# A minibinder against Lactobacillaceae aminopyrimidine aminohydrolase

The binder covered a mostly helical surface of aminopyrimidine aminohydrolase from Lactobacillaceae, where a pocket rich in aromatic residues and methionines lay beside hydrophobic patches and acidic side chains. The 65-residue minibinder met this surface with its N-terminal loop and two helices. All structures and effects on binding described here were computed, not measured.

Target sequence: MVFSQEILTELSDVWQANLKHPFVQEIGEGTLPVEKFKYYMIQDYVYLIDYAKIFALGALKSTDLESMTQFSTILHSTLTDEMALHRQYAAQFNISKETLASAQPAPTTLAYTNYLLSVSQTGGQAELLAALLPCMWGYEAIGKSLSHSPGSKHVLYSQWIEMYSSPEFSALTKWLIQKFDSITAKQTVDQRTHLMNIFKNALRYEVLFWEMAYQEEKWLV

Starting binder: MFGVPVGALPPDLLKSYARRAARRLRATPNPVNFFNAELTARVLEEKGLGEDARRLRRVIRRAEQ

Modelled complex:
Amino acid sequence: MVFSQEILTELSDVWQANLKHPFVQEIGEGTLPVEKFKYYMIQDYVYLIDYAKIFALGALKSTDLESMTQFSTILHSTLTDEMALHRQYAAQFNISKETLASAQPAPTTLAYTNYLLSVSQTGGQAELLAALLPCMWGYEAIGKSLSHSPGSKHVLYSQWIEMYSSPEFSALTKWLIQKFDSITAKQTVDQRTHLMNIFKNALRYEVLFWEMAYQEEKWLV
Amino acid sequence: MFGVPVGALPPDLLKSYARRAARRLRATPNPVNFFNAELTARVLEEKGLGEDARRLRRVIRRAEQ
Repeated sequence: MVFSQEILTELSDVWQANLKHPFVQEIGEGTLPVEKFKYYMIQDYVYLIDYAKIFALGALKSTDLESMTQFSTILHSTLTDEMALHRQYAAQFNISKETLASAQPAPTTLAYTNYLLSVSQTGGQAELLAALLPCMWGYEAIGKSLSHSPGSKHVLYSQWIEMYSSPEFSALTKWLIQKFDSITAKQTVDQRTHLMNIFKNALRYEVLFWEMAYQEEKWLV
Repeated sequence: MFGVPVGALPPDLLKSYARRAARRLRATPNPVNFFNAELTARVLEEKGLGEDARRLRRVIRRAEQ
């Protein structure tokens, strides 16, 4: 069994908690209150800025030119194309460009992005991939699980679902998984245990991100 | 997490993405679908896929009418 499949087996409870979170389920039902989705869109934009930095670190930590090129290309496309499209999609929810530009991270957003950056900066390529994969792979799983749901026909949520159920998103996810499995095939049990813990914590933060959005978390102070 | 990094797609996947963008724009000519189609056409040209870009731009022009 390749390590990525071992991870899904060992972390099945957290993996299912991600797929079954009320925020995700209500997108699929087409019943999620728009204000919770607006909150999510704003925090996701803030998250995306730091997430893009992980691809820069991915290029830095790559040991071959193909991987360096791919991470660099993903970084550039994320900062230009993807963020521009995010702003257009957000405008459909009456979220202004100014609101997105001035947005501050909520406590969970800040904790999550700091965790990802810390692991990616201090670790090697395997640690970076272990931290990066739960978001990418989790979103693919969510998108596929909702692709035939009532939300897939919702005037606003259908576009979100379609993005992550697309063959193009799956191809990127597959590339990352295959690279992770290639690197970890040669690692010790102790190294894999460390990576499992990183993947688990990033996946826990994915679940907490949905909970943050569902509760519309604010700074207490 | 948001979307697909369109600029990072290899040619075959970029063509597939463009076909989906065209279908979405025909079905629902809203601002986000126009933006995505225009963005995709620019990326197609940058990657030397001029015929695919011209095809997508025809869809954009028709949807504007």

Each variant was made from, and compared with, the parent sequence, meaning the best design up to that point.

## 1. Tyr17Asn

Introducing Tyr17Asn was predicted to weaken binding greatly. In the binder's first helix, Tyr17 had rested against target Glu168 and shared a backbone hydrogen bond with it. The variant could not be placed reliably on the target, so its contacts were unknown. The large ring may have supplied packing that asparagine could not.

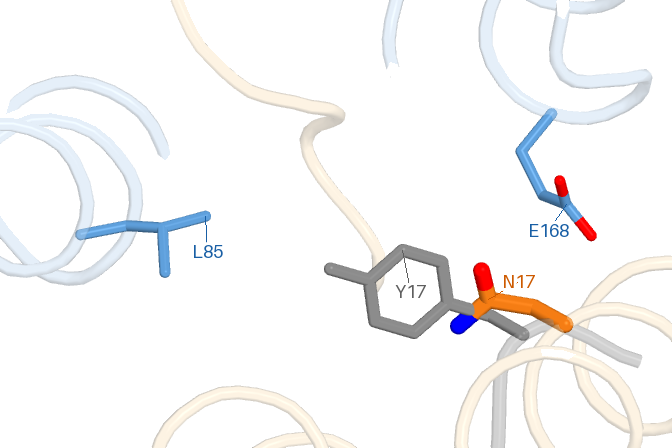
Tyr17Asn, with the old side chain in gray, the new one in orange, and target Leu85 and Glu168 in blue. Here and below, any dashes link polar atoms that lie close in one sampled model; some don't hold up in repeat predictions, and the text doesn't count them.

## 2. Phe2His and Ala8Val

Modelling suggested that Phe2His with Ala8Val severely hindered recognition. In the binder's loop, Phe2 had nestled among target Glu82, Leu85, His86, Tyr89 and Met163, whereas the more polar histidine kept only a backbone hydrogen bond to Tyr164. Val8 added target Gln70 to its neighbors Thr73 and Ile74, but hydrogen bonds to Ser77 and Glu168 disappeared elsewhere. Lost hydrophobic packing was a plausible cause, although neither change was tested alone.

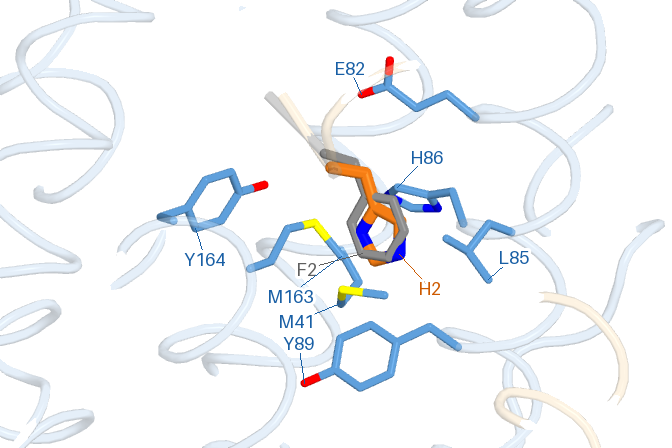
Phe2His with target Glu82, Leu85, His86, Tyr89, Met163 and Tyr164.

## 3. Val32Phe and Asn36Gln

The prediction for Val32Phe with Asn36Gln was improved binding. In the second helix, Phe32 kept valine's contacts with target Gln88, Tyr89 and Gln92 and also reached Leu85, Gln159 and Met163. Gln36 settled against Leu85, which asparagine had only grazed. Both larger side chains probably filled space at the interface, though their contributions could not be separated. This variant became the parent sequence.

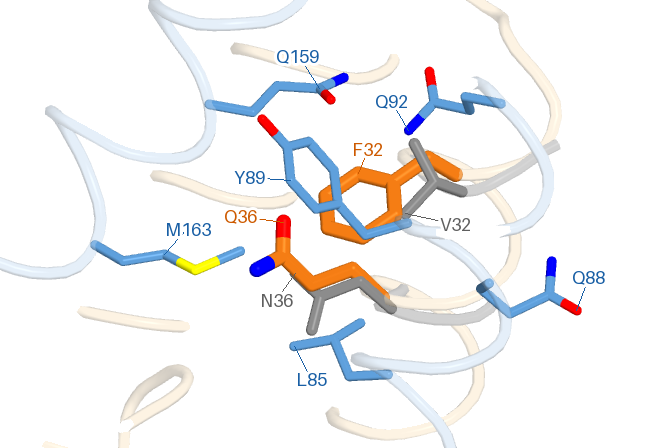
Val32Phe and Asn36Gln with target Leu85, Gln88, Tyr89, Gln92, Gln159 and Met163.

## 4. Met1Lys and Leu39Tyr

Met1Lys with Leu39Tyr was expected to leave the binder far less able to bind. Met1 had occupied the pocket formed by target Tyr51, Cys135, Met136, Tyr139, Tyr164 and Phe169. Lysine stayed there and hydrogen-bonded to Tyr51, but lost Met136. On the second helix, Tyr39 added a hydrogen bond to leucine's contact with target Asp81. Burying a charge may have cost more than the new bonds returned, but the tyrosine could also have contributed.

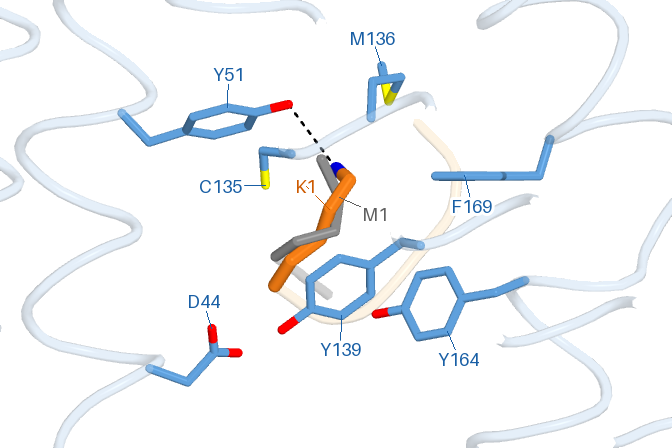
Met1Lys with target Asp44, Tyr51, Cys135, Met136, Tyr139, Tyr164 and Phe169.

## 5. Pro31Asp and Arg42Lys

According to the model, Pro31Asp with Arg42Lys probably left recognition intact. Both second-helix positions were peripheral: residue 31 only brushed target Gln88 before and after, and neither side chain at 42 made a lasting contact. The parent sequence was retained.

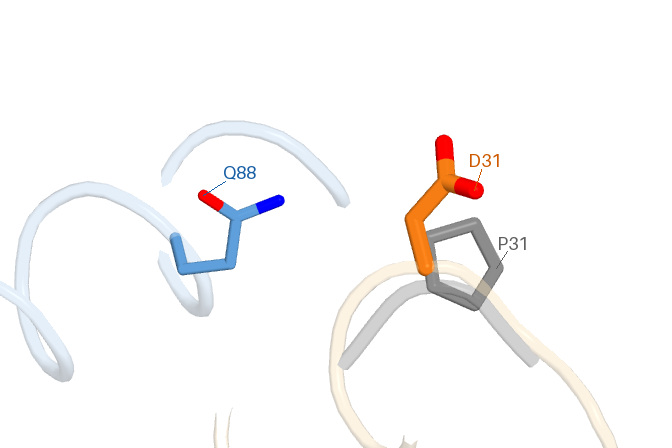
Pro31Asp with target Gln88.

## 6. Val4Ile

The Val4Ile variant was predicted to bind about as tightly as the parent sequence. Isoleucine preserved this loop position's contact with target Phe169 and added Met163, while binder Phe32 lost Met163. The loop also gained backbone hydrogen bonds but gave up its contact with target Met41. These shifts may have cancelled out, and valine stayed.

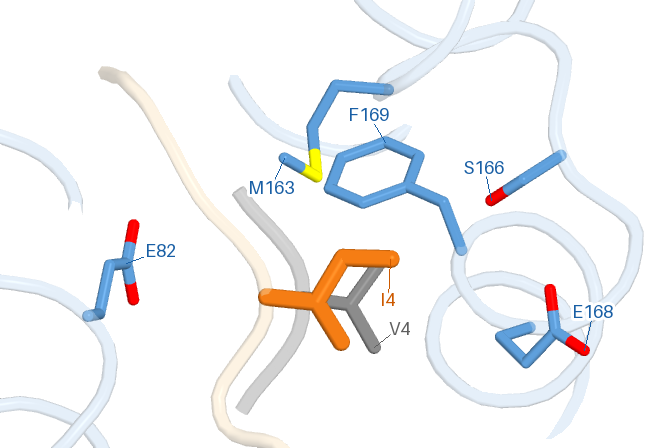
Val4Ile with target Met163, Glu168 and Phe169.

## 7. Phe2Leu and Arg24Ala

With Phe2Leu and Arg24Ala introduced, computed binding stayed about the same. Leu2 left phenylalanine's site for target Leu48, Tyr51, Phe55, Glu82 and Met136, a largely hydrophobic alternative. Ala24, in the first helix, gave up arginine's salt bridge to target Glu162. Either both changes were tolerated or one offset the other, and neither was kept.

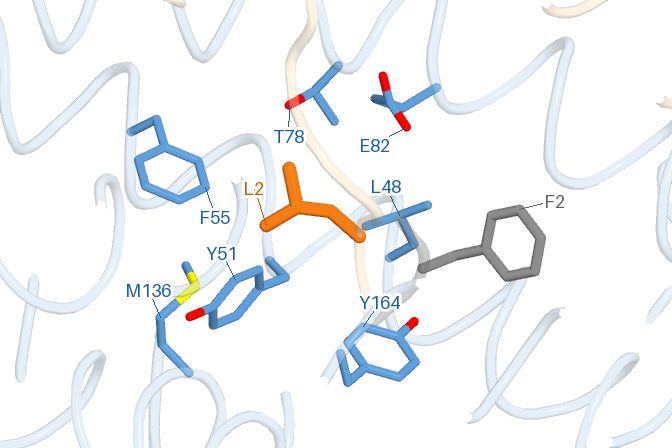
Phe2Leu with target Leu48, Tyr51, Phe55, Glu82, Met136 and Tyr164.

## 8. Phe2Leu

Modelling suggested that Phe2Leu alone had little effect on recognition. Leucine again moved to target Leu48, Tyr51, Phe55 and Glu82, apparently replacing the packing it had left behind. Since the outcome was similar with or without binder Arg24, the salt bridge to target Glu162 seemed dispensable. The parent sequence kept Phe2.

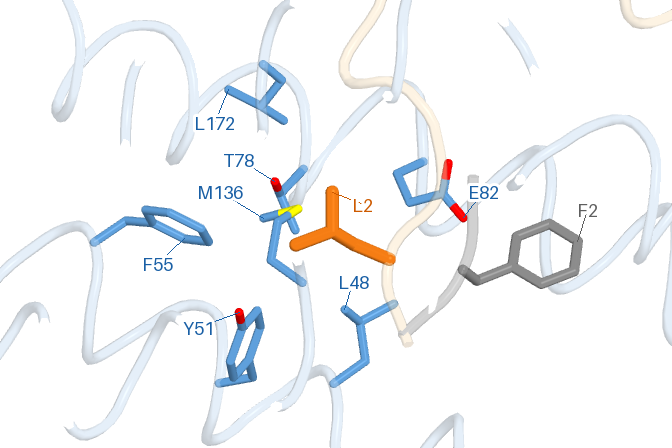
Phe2Leu with target Leu48, Tyr51, Phe55, Glu82 and Leu172.

## 9. Val43Arg

For Val43Arg, the computed result was improved binding. Valine, on the second helix, had scarcely reached target Asp81, while the longer, positively charged arginine lay against it and formed a salt bridge. Binder Pro5 also gained packing and a backbone hydrogen bond with target Ser77. Giving Asp81 a polar partner probably accounted for the benefit, and Arg43 entered the parent sequence.

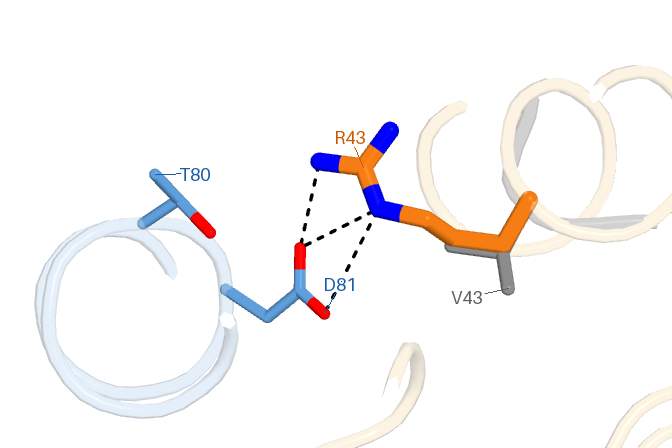
Val43Arg with target Thr80 and Asp81.

## 10. Phe2Leu and Ser16Asp

Phe2Leu with Ser16Asp was predicted to leave the binder less able to bind. This time Leu2 stayed near phenylalanine's site, touching target His86, Tyr89, Trp160 and Met163. In the first helix, Asp16 lost serine's hydrogen bond to target Glu168 and put a like charge near it. That made Asp16 the likelier cause, although leucine had been tested alone only in an earlier parent sequence.

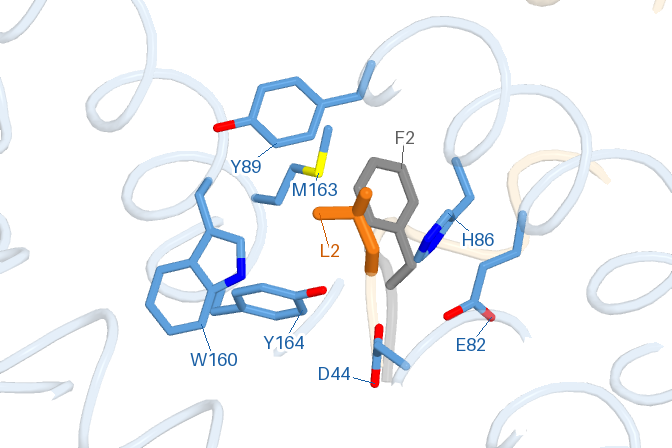
Phe2Leu with target Glu82, His86, Tyr89, Trp160 and Met163.

## 11. Arg43His

Per the model, Arg43His probably preserved recognition. Histidine still lay against target Asp81, with a hydrogen bond in place of the salt bridge. This suggested that a polar partner within reach could suffice without a full positive charge. Arg43 remained in the parent sequence.

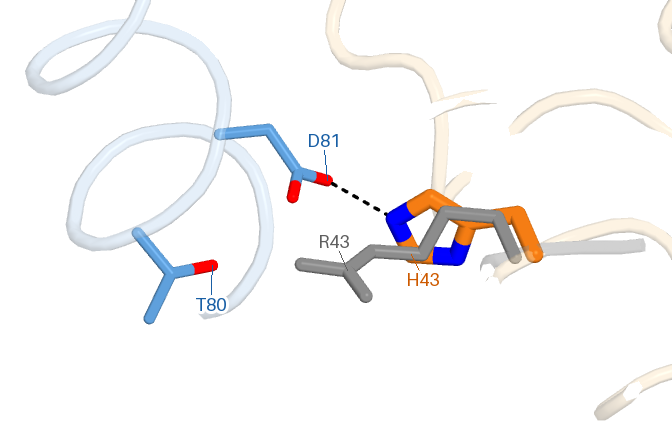
Arg43His with target Thr80 and Asp81.

## 12. Ser16Lys

The Ser16Lys variant was computed to bind less tightly than the parent sequence. Serine's hydrogen bond to target Glu168 was lost, and lysine hardly met the glutamate despite its complementary charge. Together with the aspartate variant, this suggested that a short, well-placed hydroxyl mattered more here than charge of either sign.

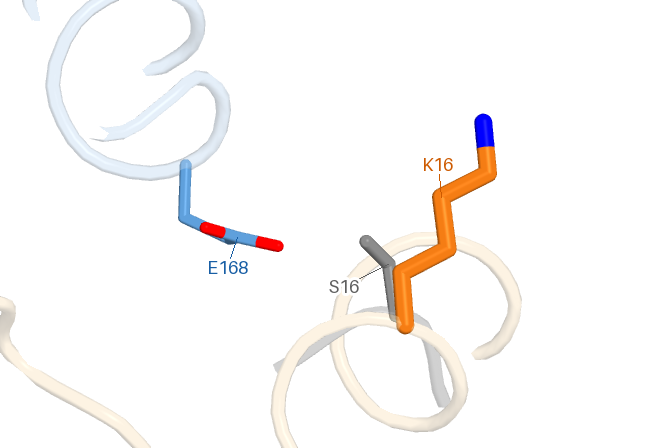
Ser16Lys with target Glu168.

## 13. Val4Glu

Introducing Val4Glu was expected to weaken binding sharply. Val4 had sat against target Glu168 and Phe169, and no dependable arrangement of the complex emerged for the variant. Given that isoleucine was tolerated, the position probably needed a hydrophobic group, and a carboxylate would have been poorly suited to an aromatic ring and another acid.

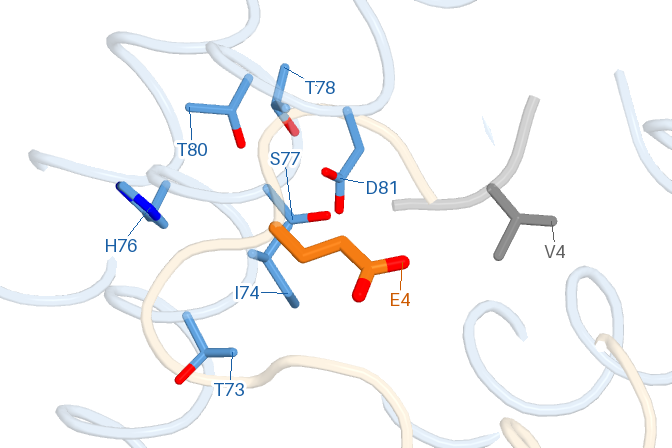
Val4Glu laid onto the parent sequence's pose, with target Thr73, Ile74, Ser77, Thr78 and Asp81.

## 14. Arg20Lys

The model suggested that Arg20Lys hindered recognition. Lysine maintained the salt bridge from the first helix to target Glu168 but lost arginine's contact with Pro167. Charge alone therefore seemed insufficient, and the broad, flat guanidinium group may have provided useful packing.

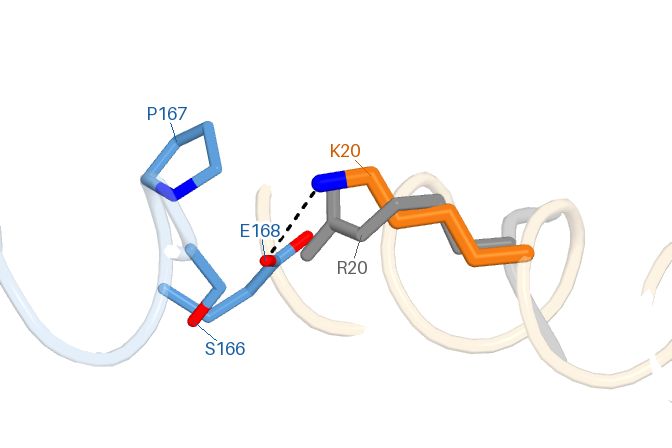
Arg20Lys with target Ser166, Pro167 and Glu168.

## 15. Phe2Thr and Arg20Lys

The prediction for Phe2Thr with Arg20Lys was poorer binding. The small, polar Thr2 hydrogen-bonded to target His86 and touched Asp44, but lost the ring's contacts with Met41, Glu82, Leu85, Tyr89 and Met163. Lys20 again missed target Pro167. Because Arg20Lys alone had caused a comparable setback, threonine's share was unclear.

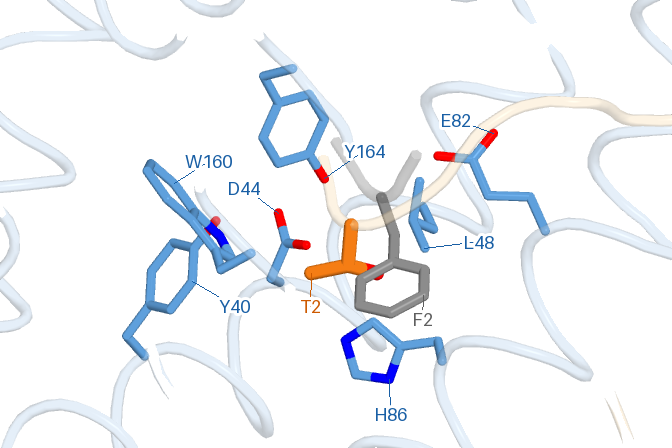
Phe2Thr with target Asp44, Glu82, His86 and Tyr164.

## 16. Met1Pro

Met1Pro was predicted to leave the binder better able to bind. Proline retained packing with target Tyr51, Cys135, Met136, Tyr139 and Phe169 and the backbone hydrogen bond to Tyr164, while losing the one to Asp44. The contacts did not explain the gain, though the rigid, nonpolar ring may have steadied the loop's tip. Pro1 was carried into the parent sequence.

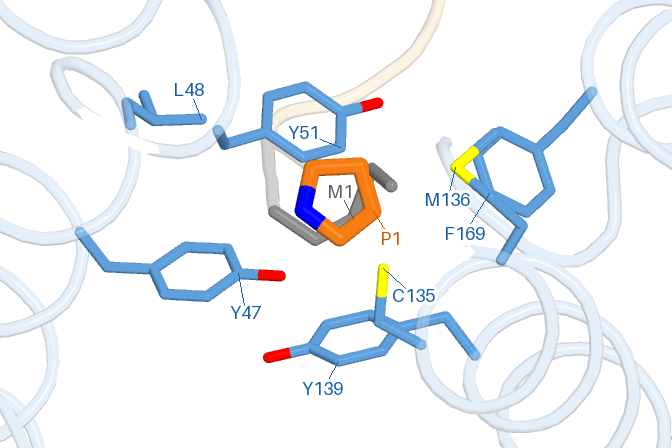
Met1Pro with target Tyr51, Cys135, Met136, Tyr139 and Phe169.

## 17. Gly3Glu

According to the model, Gly3Glu probably impaired recognition severely. Glycine's backbone hydrogen bond to target Tyr164 gave way to side-chain contacts with Glu82, Leu85 and Met163, and binder Pro1 lost its hold on target Tyr51, Met136 and Phe169. Added bulk and a negative charge beside Glu82 may have partly unseated the loop.

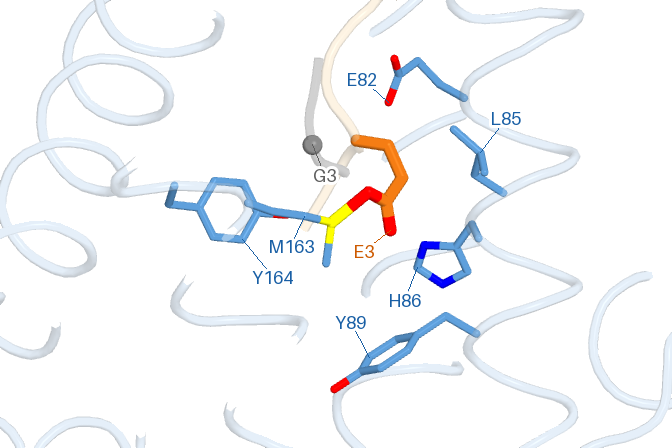
Gly3Glu with target Glu82, Leu85, Met163 and Tyr164.

## 18. Phe2Trp and Arg43Gln

The variant with Phe2Trp and Arg43Gln was predicted to bind far less tightly than the parent sequence. Tryptophan kept most of phenylalanine's contacts, losing target Met41 and adding Leu48, Glu82 and Trp160, but binder Pro5 and Val6 lost packing nearby. Gln43 only skimmed target Asp81, with no salt bridge. Crowding of the loop, the missing polar interaction or both could have been responsible.

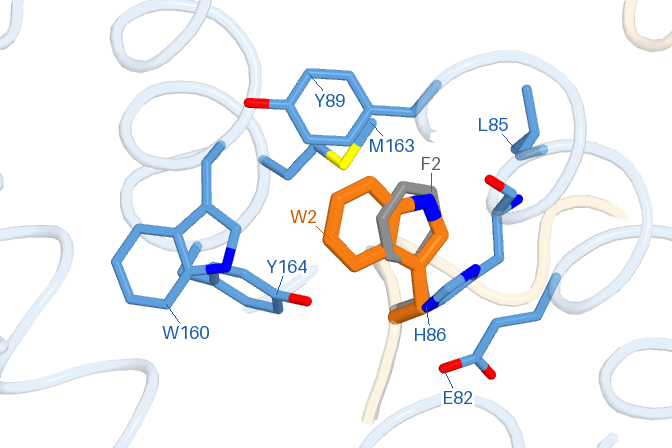
Phe2Trp with target Glu82, Leu85, His86, Tyr89, Trp160 and Met163.

## Final design

The best design was variant 16, which carried Met1Pro, Val32Phe, Asn36Gln and Val43Arg. It was predicted to bind far better than the starting binder, and its interface was modelled with confidence.

Final binder: PFGVPVGALPPDLLKSYARRAARRLRATPNPFNFFQAELTARRLEEKGLGEDARRLRRVIRRAEQ

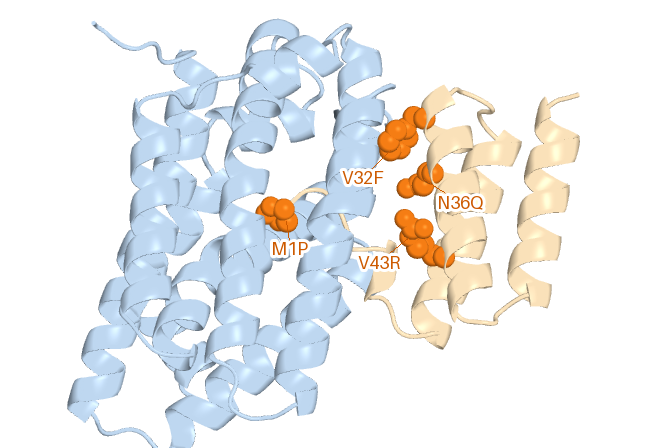
The final complex, with the target in pale blue, the binder in pale orange and the side chains that differ from the start as orange spheres.

## What the target wants from a binder

In the N-terminal loop, the predictions favored nonpolar residues: proline at position 1 in the pocket around target Tyr51 and Phe169, phenylalanine or possibly leucine at 2, glycine at 3, and valine or isoleucine at 4.

On the first helix, they favored Ser16, Tyr17 and Arg20 gathered around target Glu168, while Arg24 appeared optional. On the second, they favored the pair Phe32 and Gln36 over target Leu85, and arginine or histidine at 43 to engage target Asp81.

The clearest changes to avoid, by these predictions, were glutamate at binder position 3 or 4 and asparagine at 17, followed by lysine at 16 or 20. Lysine at 1, histidine or tryptophan at 2, aspartate at 16 and glutamine at 43 were also suspect, though each was tested only alongside another change.